Mutations in a nanobody modelled against a NUDIX hydrolase

The target was a NUDIX hydrolase from Roseobacteraceae.

Target sequence: MRLVACPVALHPDGAPRRLAIATHPQIALVHAEIAPNARPENTAAQALYAIGGLETRAALLLGTSDDIVAGERWHFALCRTVPPVRAQWQNAGPDGTLQRFGWLALDDTLPDGLTAPHDRAIDWIRAAL

Starting nanobody, numbered sequentially along the chain: QVQLQESGGGLVQPGGSLRLSCAASGFTFSSYLMSWVRQAPGEGREWVSYISAIRGNAYYADSVKGRFTIARDNVKNTLYLLMDSLKSDDTAVYYCARVGSPRRSIKDPRAIGVWGQGTQVTVSS

Modelled complex:
Amino acid sequence: MRLVACPVALHPDGAPRRLAIATHPQIALVHAEIAPNARPENTAAQALYAIGGLETRAALLLGTSDDIVAGERWHFALCRTVPPVRAQWQNAGPDGTLQRFGWLALDDTLPDGLTAPHDRAIDWIRAAL
Amino acid sequence: QVQLQESGGGLVQPGGSLRLSCAASGFTFSSYLMSWVRQAPGEGREWVSYISAIRGNAYYADSVKGRFTIARDNVKNTLYLLMDSLKSDDTAVYYCARVGSPRRSIKDPRAIGVWGQGTQVTVSS
């Protein structure tokens, strides 16, 4: 069983509910493997910073799902971001990969470019929050 | 077998109150976003409210905000809709609904995966 952390970073304005997500080159949630003995919420916050370029004030474990990727347990952690936030930004991840990030409206029709397994993760997040 | 069974509808005067209940069975109720949707005579289905699974956050259509309260009891597997200050425009069949995993807006009735049978609410003097 591979253990995965997924930070759930909400826009501080609160309405409409918006989730930080990579938009280019592909629509993708930030996620990372949880190392042995690491806490899921710490892994999520570290991944959000390293991959997503967002600082976290606090991280709270929301729950887990085995239904995102076969053979994986995804741990979703609510990550409170540090204002001010931008509508869009870029960040180079630990491997040098450059991604553009923005905010996905959680209650609206999901974009066509959002594919598995990220759509299943977002469905979980929508139900949880 | 997934089932949703509504109760608590009836005839009430304008300004009155009703409490709808929905007994859920056949699935892990505490894991699902749950919704109330209504259908007035001759109209399409209109989203009323939803409540999230883990955080229990409640959201309302503008037409009912401030008058209706959605609640859930995850121990009893029951969804509630508390309706106050009822108006004639609230006359409808009210459906308990489990939101599916659709790509549609949560507020779109086409996003519903499982429907109850409905309970009639009639607001008339």

All structures and binding outcomes here were computed rather than measured.

Variant 1. The nanobody received glycine in place of Ser52, glutamate in place of Arg104 and histidine in place of Ile106. The original residues hydrogen-bonded to target Leu129, Arg126 and Asp107, respectively. When the combination was tried, predicted binding fell far below that of the starting design. No reliable pose emerged, so the loss could not be traced to any one mutation.

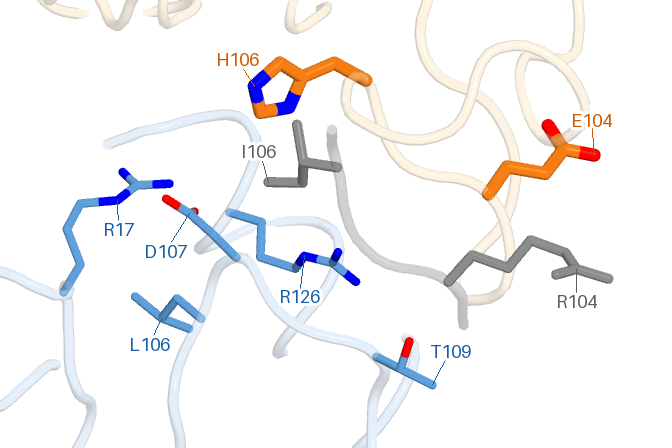
Histidine in place of Ile106 and glutamate in place of Arg104, overlaid on the earlier pose near target Arg17, Asp107 and Arg126, with old side chains gray, new ones orange and target residues blue. Only one of the repeated predictions is pictured each time, with dashes for its possible hydrogen bonds; the discussion ignores those that don't recur across predictions.

Variant 2. Glycine was put in place of Pro102, a CDR3 residue whose backbone hydrogen-bonded to target Arg126. This variant was predicted to bind more strongly than the starting design and became the best design so far. Gly102 kept that bond and added one to target Asp123, probably because glycine has the backbone NH that proline lacks. Elsewhere, binder Tyr50 gained packing against target Arg17, while binder Arg103 lost its bond to target Leu114.

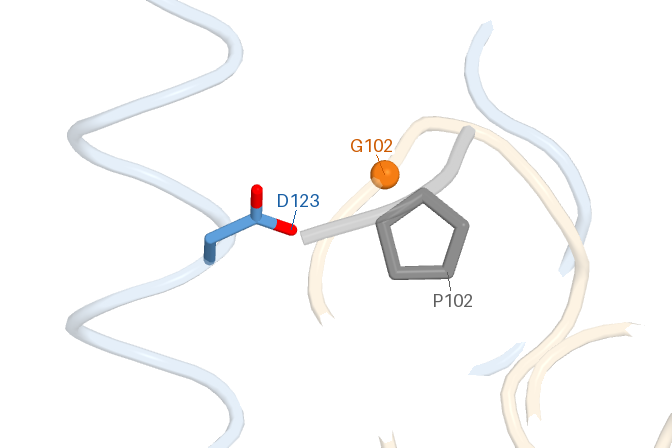
Glycine in place of Pro102, beside target Asp123.

Variant 3. Tyrosine went in place of Leu33, which rested against target Ala127 from CDR1. The mutation appeared to hurt modelled binding badly, and leucine was retained. The variant could not be placed with confidence, but an aromatic ring may have been too large for the space beside the target helix.

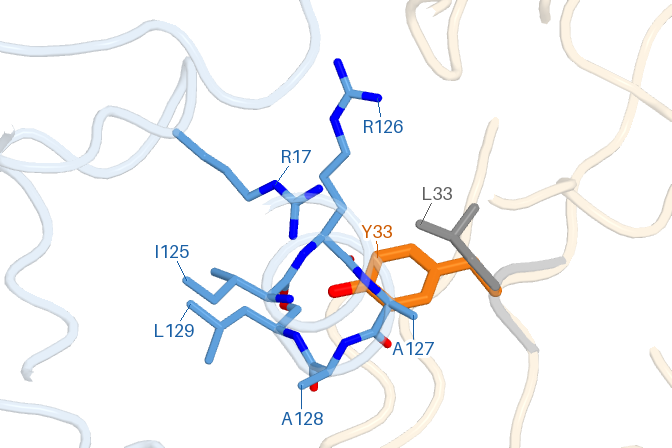
Tyrosine in place of Leu33, overlaid on the earlier pose near target Arg126, Ala127 and Ala128.

Variant 4. Threonine was put in place of Ser52, a CDR2 residue that touched the target's terminal Leu129 and hydrogen-bonded to its backbone. In the modelled complex, this variant bound more favorably than the best design so far, and it was carried forward. Thr52 kept both contacts. Binder Arg55 now touched target Leu62, binder Lys107 touched target Asp107, and binder Arg103 regained its bond to target Leu114. The added methyl group may have steadied the loop while preserving the hydroxyl.

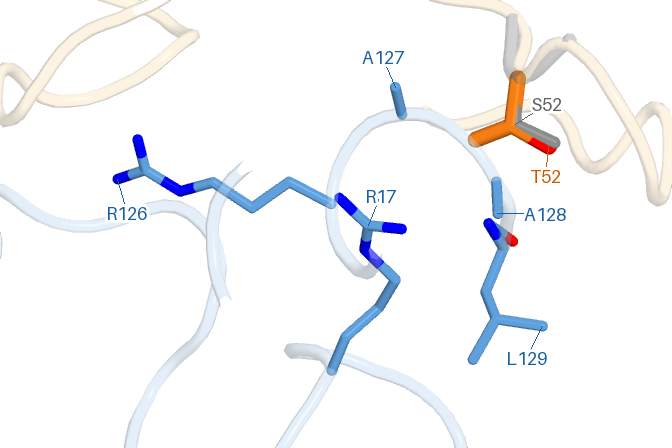
Threonine in place of Ser52, near target Arg17, Ala128 and Leu129.

Variant 5. This variant had phenylalanine in place of Asn57 and serine in place of both Ile106 and Lys107. Asn57 had hydrogen-bonded to the backbone of target Leu129, and the other two had lain against target Asp107. Predicted binding dropped steeply, and the mutations were discarded. No dependable structure resulted, although losing a polar contact and shortening two packing side chains could each have contributed.

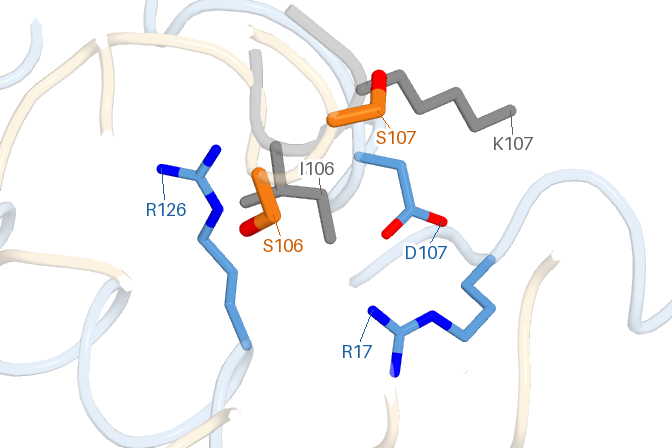
Serine in place of binder Ile106 and Lys107, near target Arg17, Asp107 and Arg126.

Variant 6. Glycine went in place of both Leu33 and Ile106, with asparagine in place of Ser101. On the target, the leucine had touched Ala127, the isoleucine had touched Asp107 and Arg126, and the serine had grazed Asp123. The variant was predicted to bind far less strongly than the best design so far. Its pose was uncertain, but removing two hydrophobic side chains plausibly left gaps in the interface.

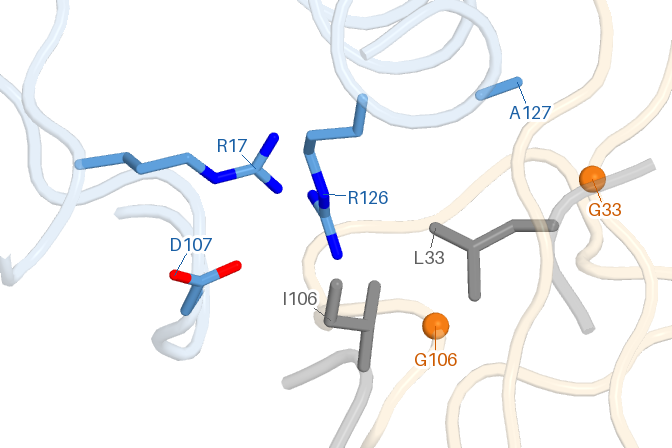
Glycine in place of Ile106 and Leu33, near target Asp107, Arg126 and Ala127.

Variant 7. Threonine was put in place of Ser105, a CDR3 residue that hydrogen-bonded to target Asp107 and Thr109 and lay against Asp108. This small change seemed very harmful to predicted binding, so serine stayed. Thr105 kept the local contacts, although binder Arg55 and Lys107 lost their packing against target Leu62 and Asp107, respectively. The contacts did not readily explain so large a loss.

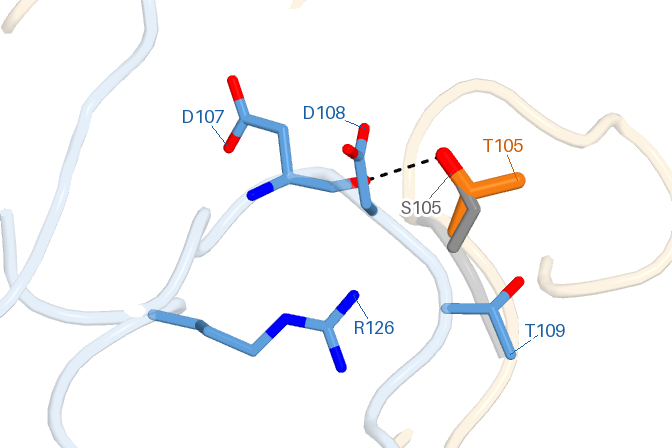
Threonine in place of Ser105, beside target Asp107, Asp108 and Thr109.

Variant 8. The mutations were methionine in place of Arg55, aspartate in place of Gly100 and alanine in place of Ser101. Arg55 had touched target Leu62 and Leu129 and shared a backbone hydrogen bond with Ala128. Gly100 had made no lasting contact, and Ser101 had only brushed target Asp123. The computed complex was more favorable than that of the best design so far, and all three mutations were kept. Met55 preserved the arginine's contacts, Asp100 and Ala101 made little or none, and binder Arg103 gained packing against target Asp119. Methionine may have suited the leucines better than a charged side chain did, but its effect was not isolated.

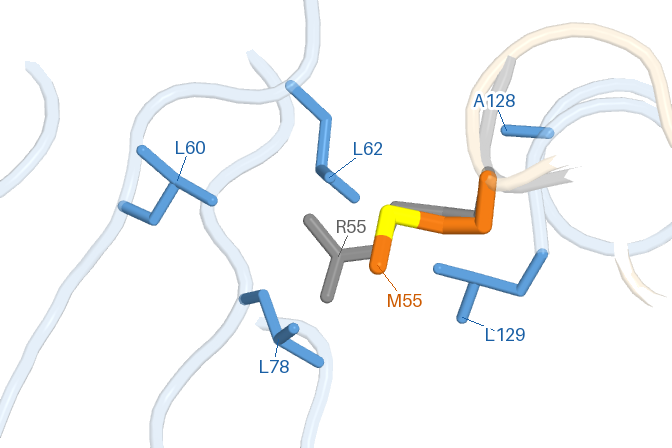
Methionine in place of Arg55, near target Leu60, Leu62, Leu78 and Leu129.

Variant 9. This variant carried glutamate in place of Leu33, phenylalanine in place of Tyr50 and methionine in place of Ile54. Leu33 had touched target Ala127, Tyr50 had hydrogen-bonded to target Arg17 and Asp107, and Ile54 had rested on target Trp124 and Ala128. Modelled binding fell sharply, and none was kept. With no trustworthy pose, burial of a charge and loss of the tyrosine hydroxyl remained only possible causes.

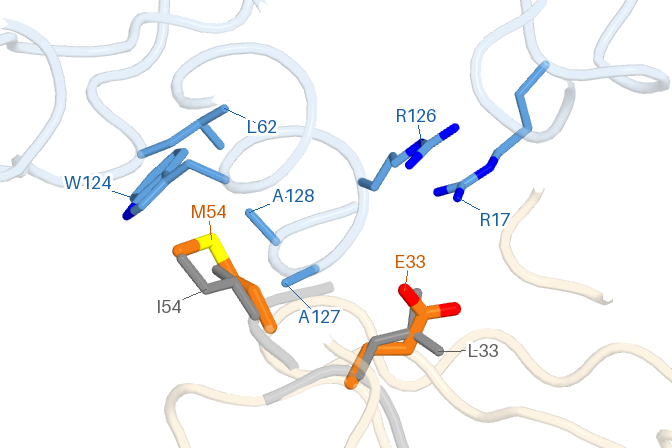
Methionine in place of Ile54 and glutamate in place of Leu33, near target Trp124, Ala127 and Ala128.

Variant 10. Aspartate went in place of Asn57, phenylalanine in place of Tyr59 and glutamate in place of Ser105. The old residues had contacted target Leu129, Arg17 and the loop from Asp107 to Thr109, respectively. The variant was expected to bind much less strongly than the best design so far. Its placement was unresolved, but the new acidic groups may have been repelled by the target's C-terminus and loop aspartates.

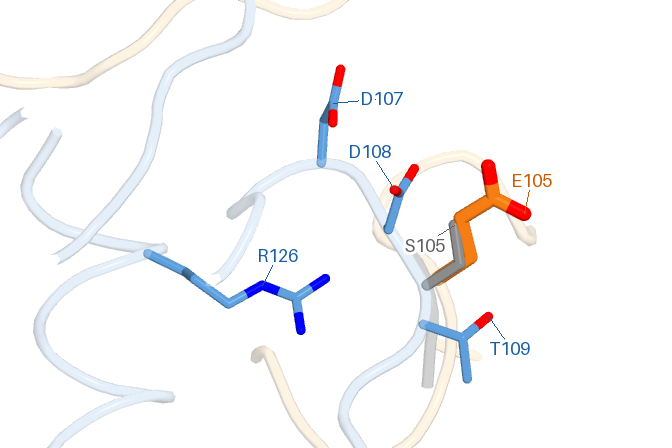
Glutamate in place of Ser105, near target Asp107, Asp108 and Thr109.

Variant 11. Histidine in place of Ile106 was now tested alone. The isoleucine had packed against target Asp107 and Arg126 and formed a backbone-to-backbone hydrogen bond with that aspartate. The mutation appeared to hurt predicted binding and was dropped. His106 touched and hydrogen-bonded to target Arg126 but lost both contacts with Asp107, while binder Tyr50 and Arg103 also lost packing. The flat, polar ring probably fitted less well than isoleucine.

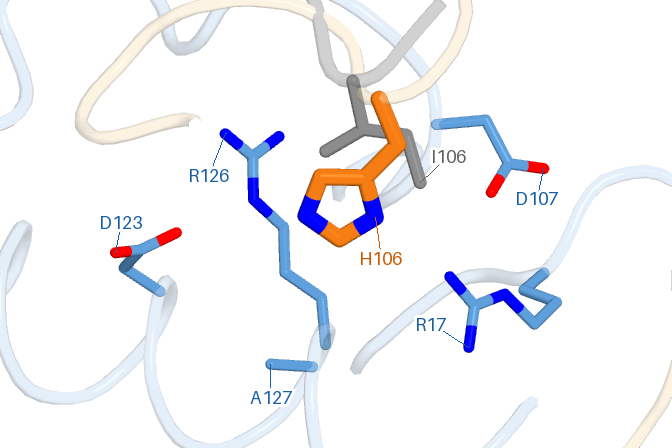
Histidine in place of Ile106, near target Arg17, Asp107 and Arg126.

Variant 12. Glutamine was put in place of Ile106, the same residue that lay against target Asp107 and Arg126. In the modelled complex, this variant bound far less favorably than the best design so far. Gln106 hydrogen-bonded to target Arg17 and Arg126 but let go of Asp107, and binder Ser105 lost its bond to target Thr109. As with histidine, new polar bonds apparently could not repay a weakened hold on the target loop.

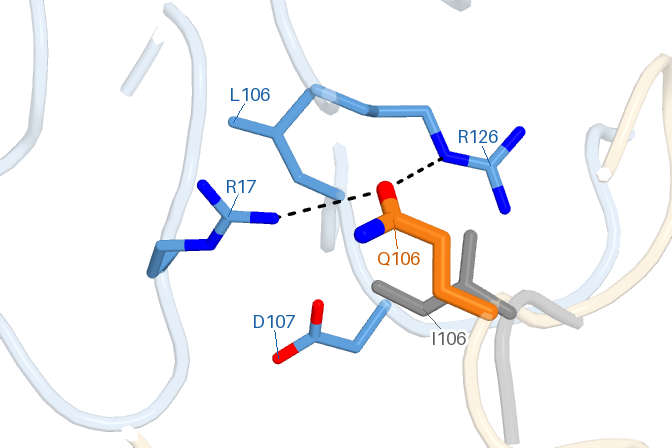
Glutamine in place of Ile106, near target Arg17, Leu106, Asp107 and Arg126.

Variant 13. Isoleucine went in place of Tyr59, a CDR2 residue that leaned on target Arg17. Predicted binding held about steady, and the best design so far kept its tyrosine. Ile59 made no persistent contact with the target, which suggested that the ring's packing had contributed little.

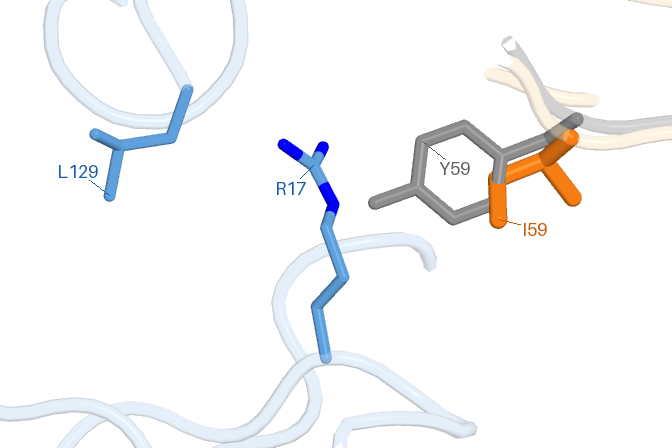
Isoleucine in place of Tyr59, near target Arg17 and Leu129.

Variant 14. The mutations were glycine in place of Asp100, threonine in place of Arg104 and tyrosine in place of Ser105. Asp100 had no stable contact, the Arg104 backbone had bonded to target Arg126, and Ser105 had bonded to target Asp107 and Thr109. The variant was predicted to bind far more weakly than the best design so far. Those hydrogen bonds disappeared, leaving Thr104 skimming the surface and Tyr105 resting on target Asp107, and binder Tyr50 and Arg103 lost some packing. The bulky tyrosine may have displaced CDR3, although the mutations were not tested separately.

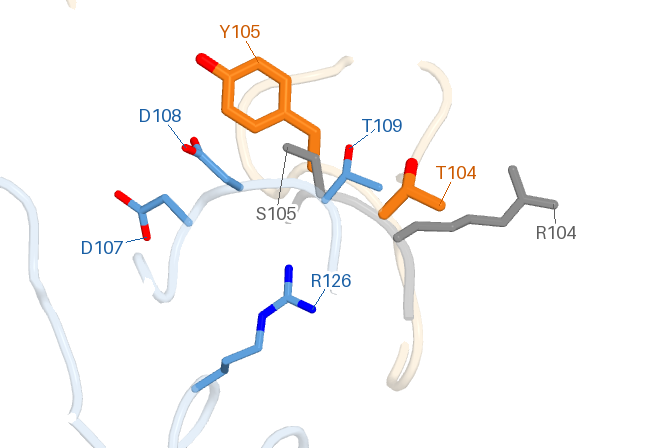
Tyrosine in place of Ser105 and threonine in place of Arg104, near target Asp107, Asp108, Thr109 and Arg126.

Variant 15. Glutamate was put in place of Ala101, which lightly touched target Asp123 and Arg126. The change seemed to hurt computed binding, and alanine stayed. Glu101 pressed against target Asp123, and binder Arg103 lost its packing against target Asp119. Repulsion between the neighboring carboxylates was the likely cause.

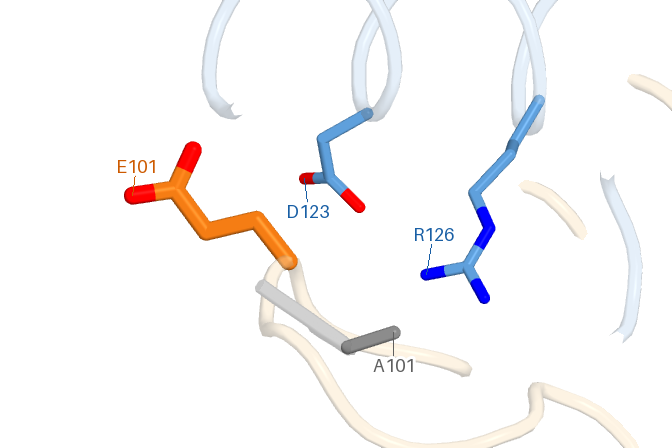
Glutamate in place of Ala101, beside target Asp123 and Arg126.

The best design overall was variant 8, which differed from the start by Thr52, Met55, Asp100, Ala101 and Gly102. Its interface was modelled with confidence, and it was predicted to bind far better than the starting nanobody.

Final sequence: QVQLQESGGGLVQPGGSLRLSCAASGFTFSSYLMSWVRQAPGEGREWVSYITAIMGNAYYADSVKGRFTIARDNVKNTLYLLMDSLKSDDTAVYYCARVDAGRRSIKDPRAIGVWGQGTQVTVSS

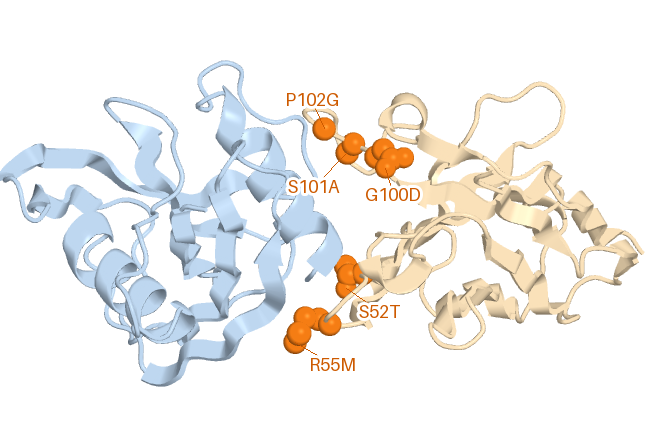
The whole final complex, with the target pale blue, the binder pale orange and the side chains that differ from the start as orange spheres.

The predictions favored a binder that held the target's C-terminal helix and tail with CDR1 and CDR2. Hydrophobic side chains suited this region, with binder Leu33 on target Ala127, Ile54 on target Trp124, and Met55 on target Leu62 and Leu129. Binder Thr52 and Asn57 supplied polar groups for the backbone of target Leu129, and the hydroxyl of binder Tyr50 linked target Arg17 and Asp107. Binder position 59 tolerated the loss of its ring.

In CDR3, the predictions favored glycine at 102 for backbone bonds to the helix, serine at 105 against the target's acidic loop, and isoleucine at 106. Binder Arg103 formed a salt bridge with target Asp119, though it was never varied. The predictions disfavored a large ring at binder position 33, an acidic residue at 101, even one extra methyl group at 105, and polar replacements at 106, including those that made new hydrogen bonds.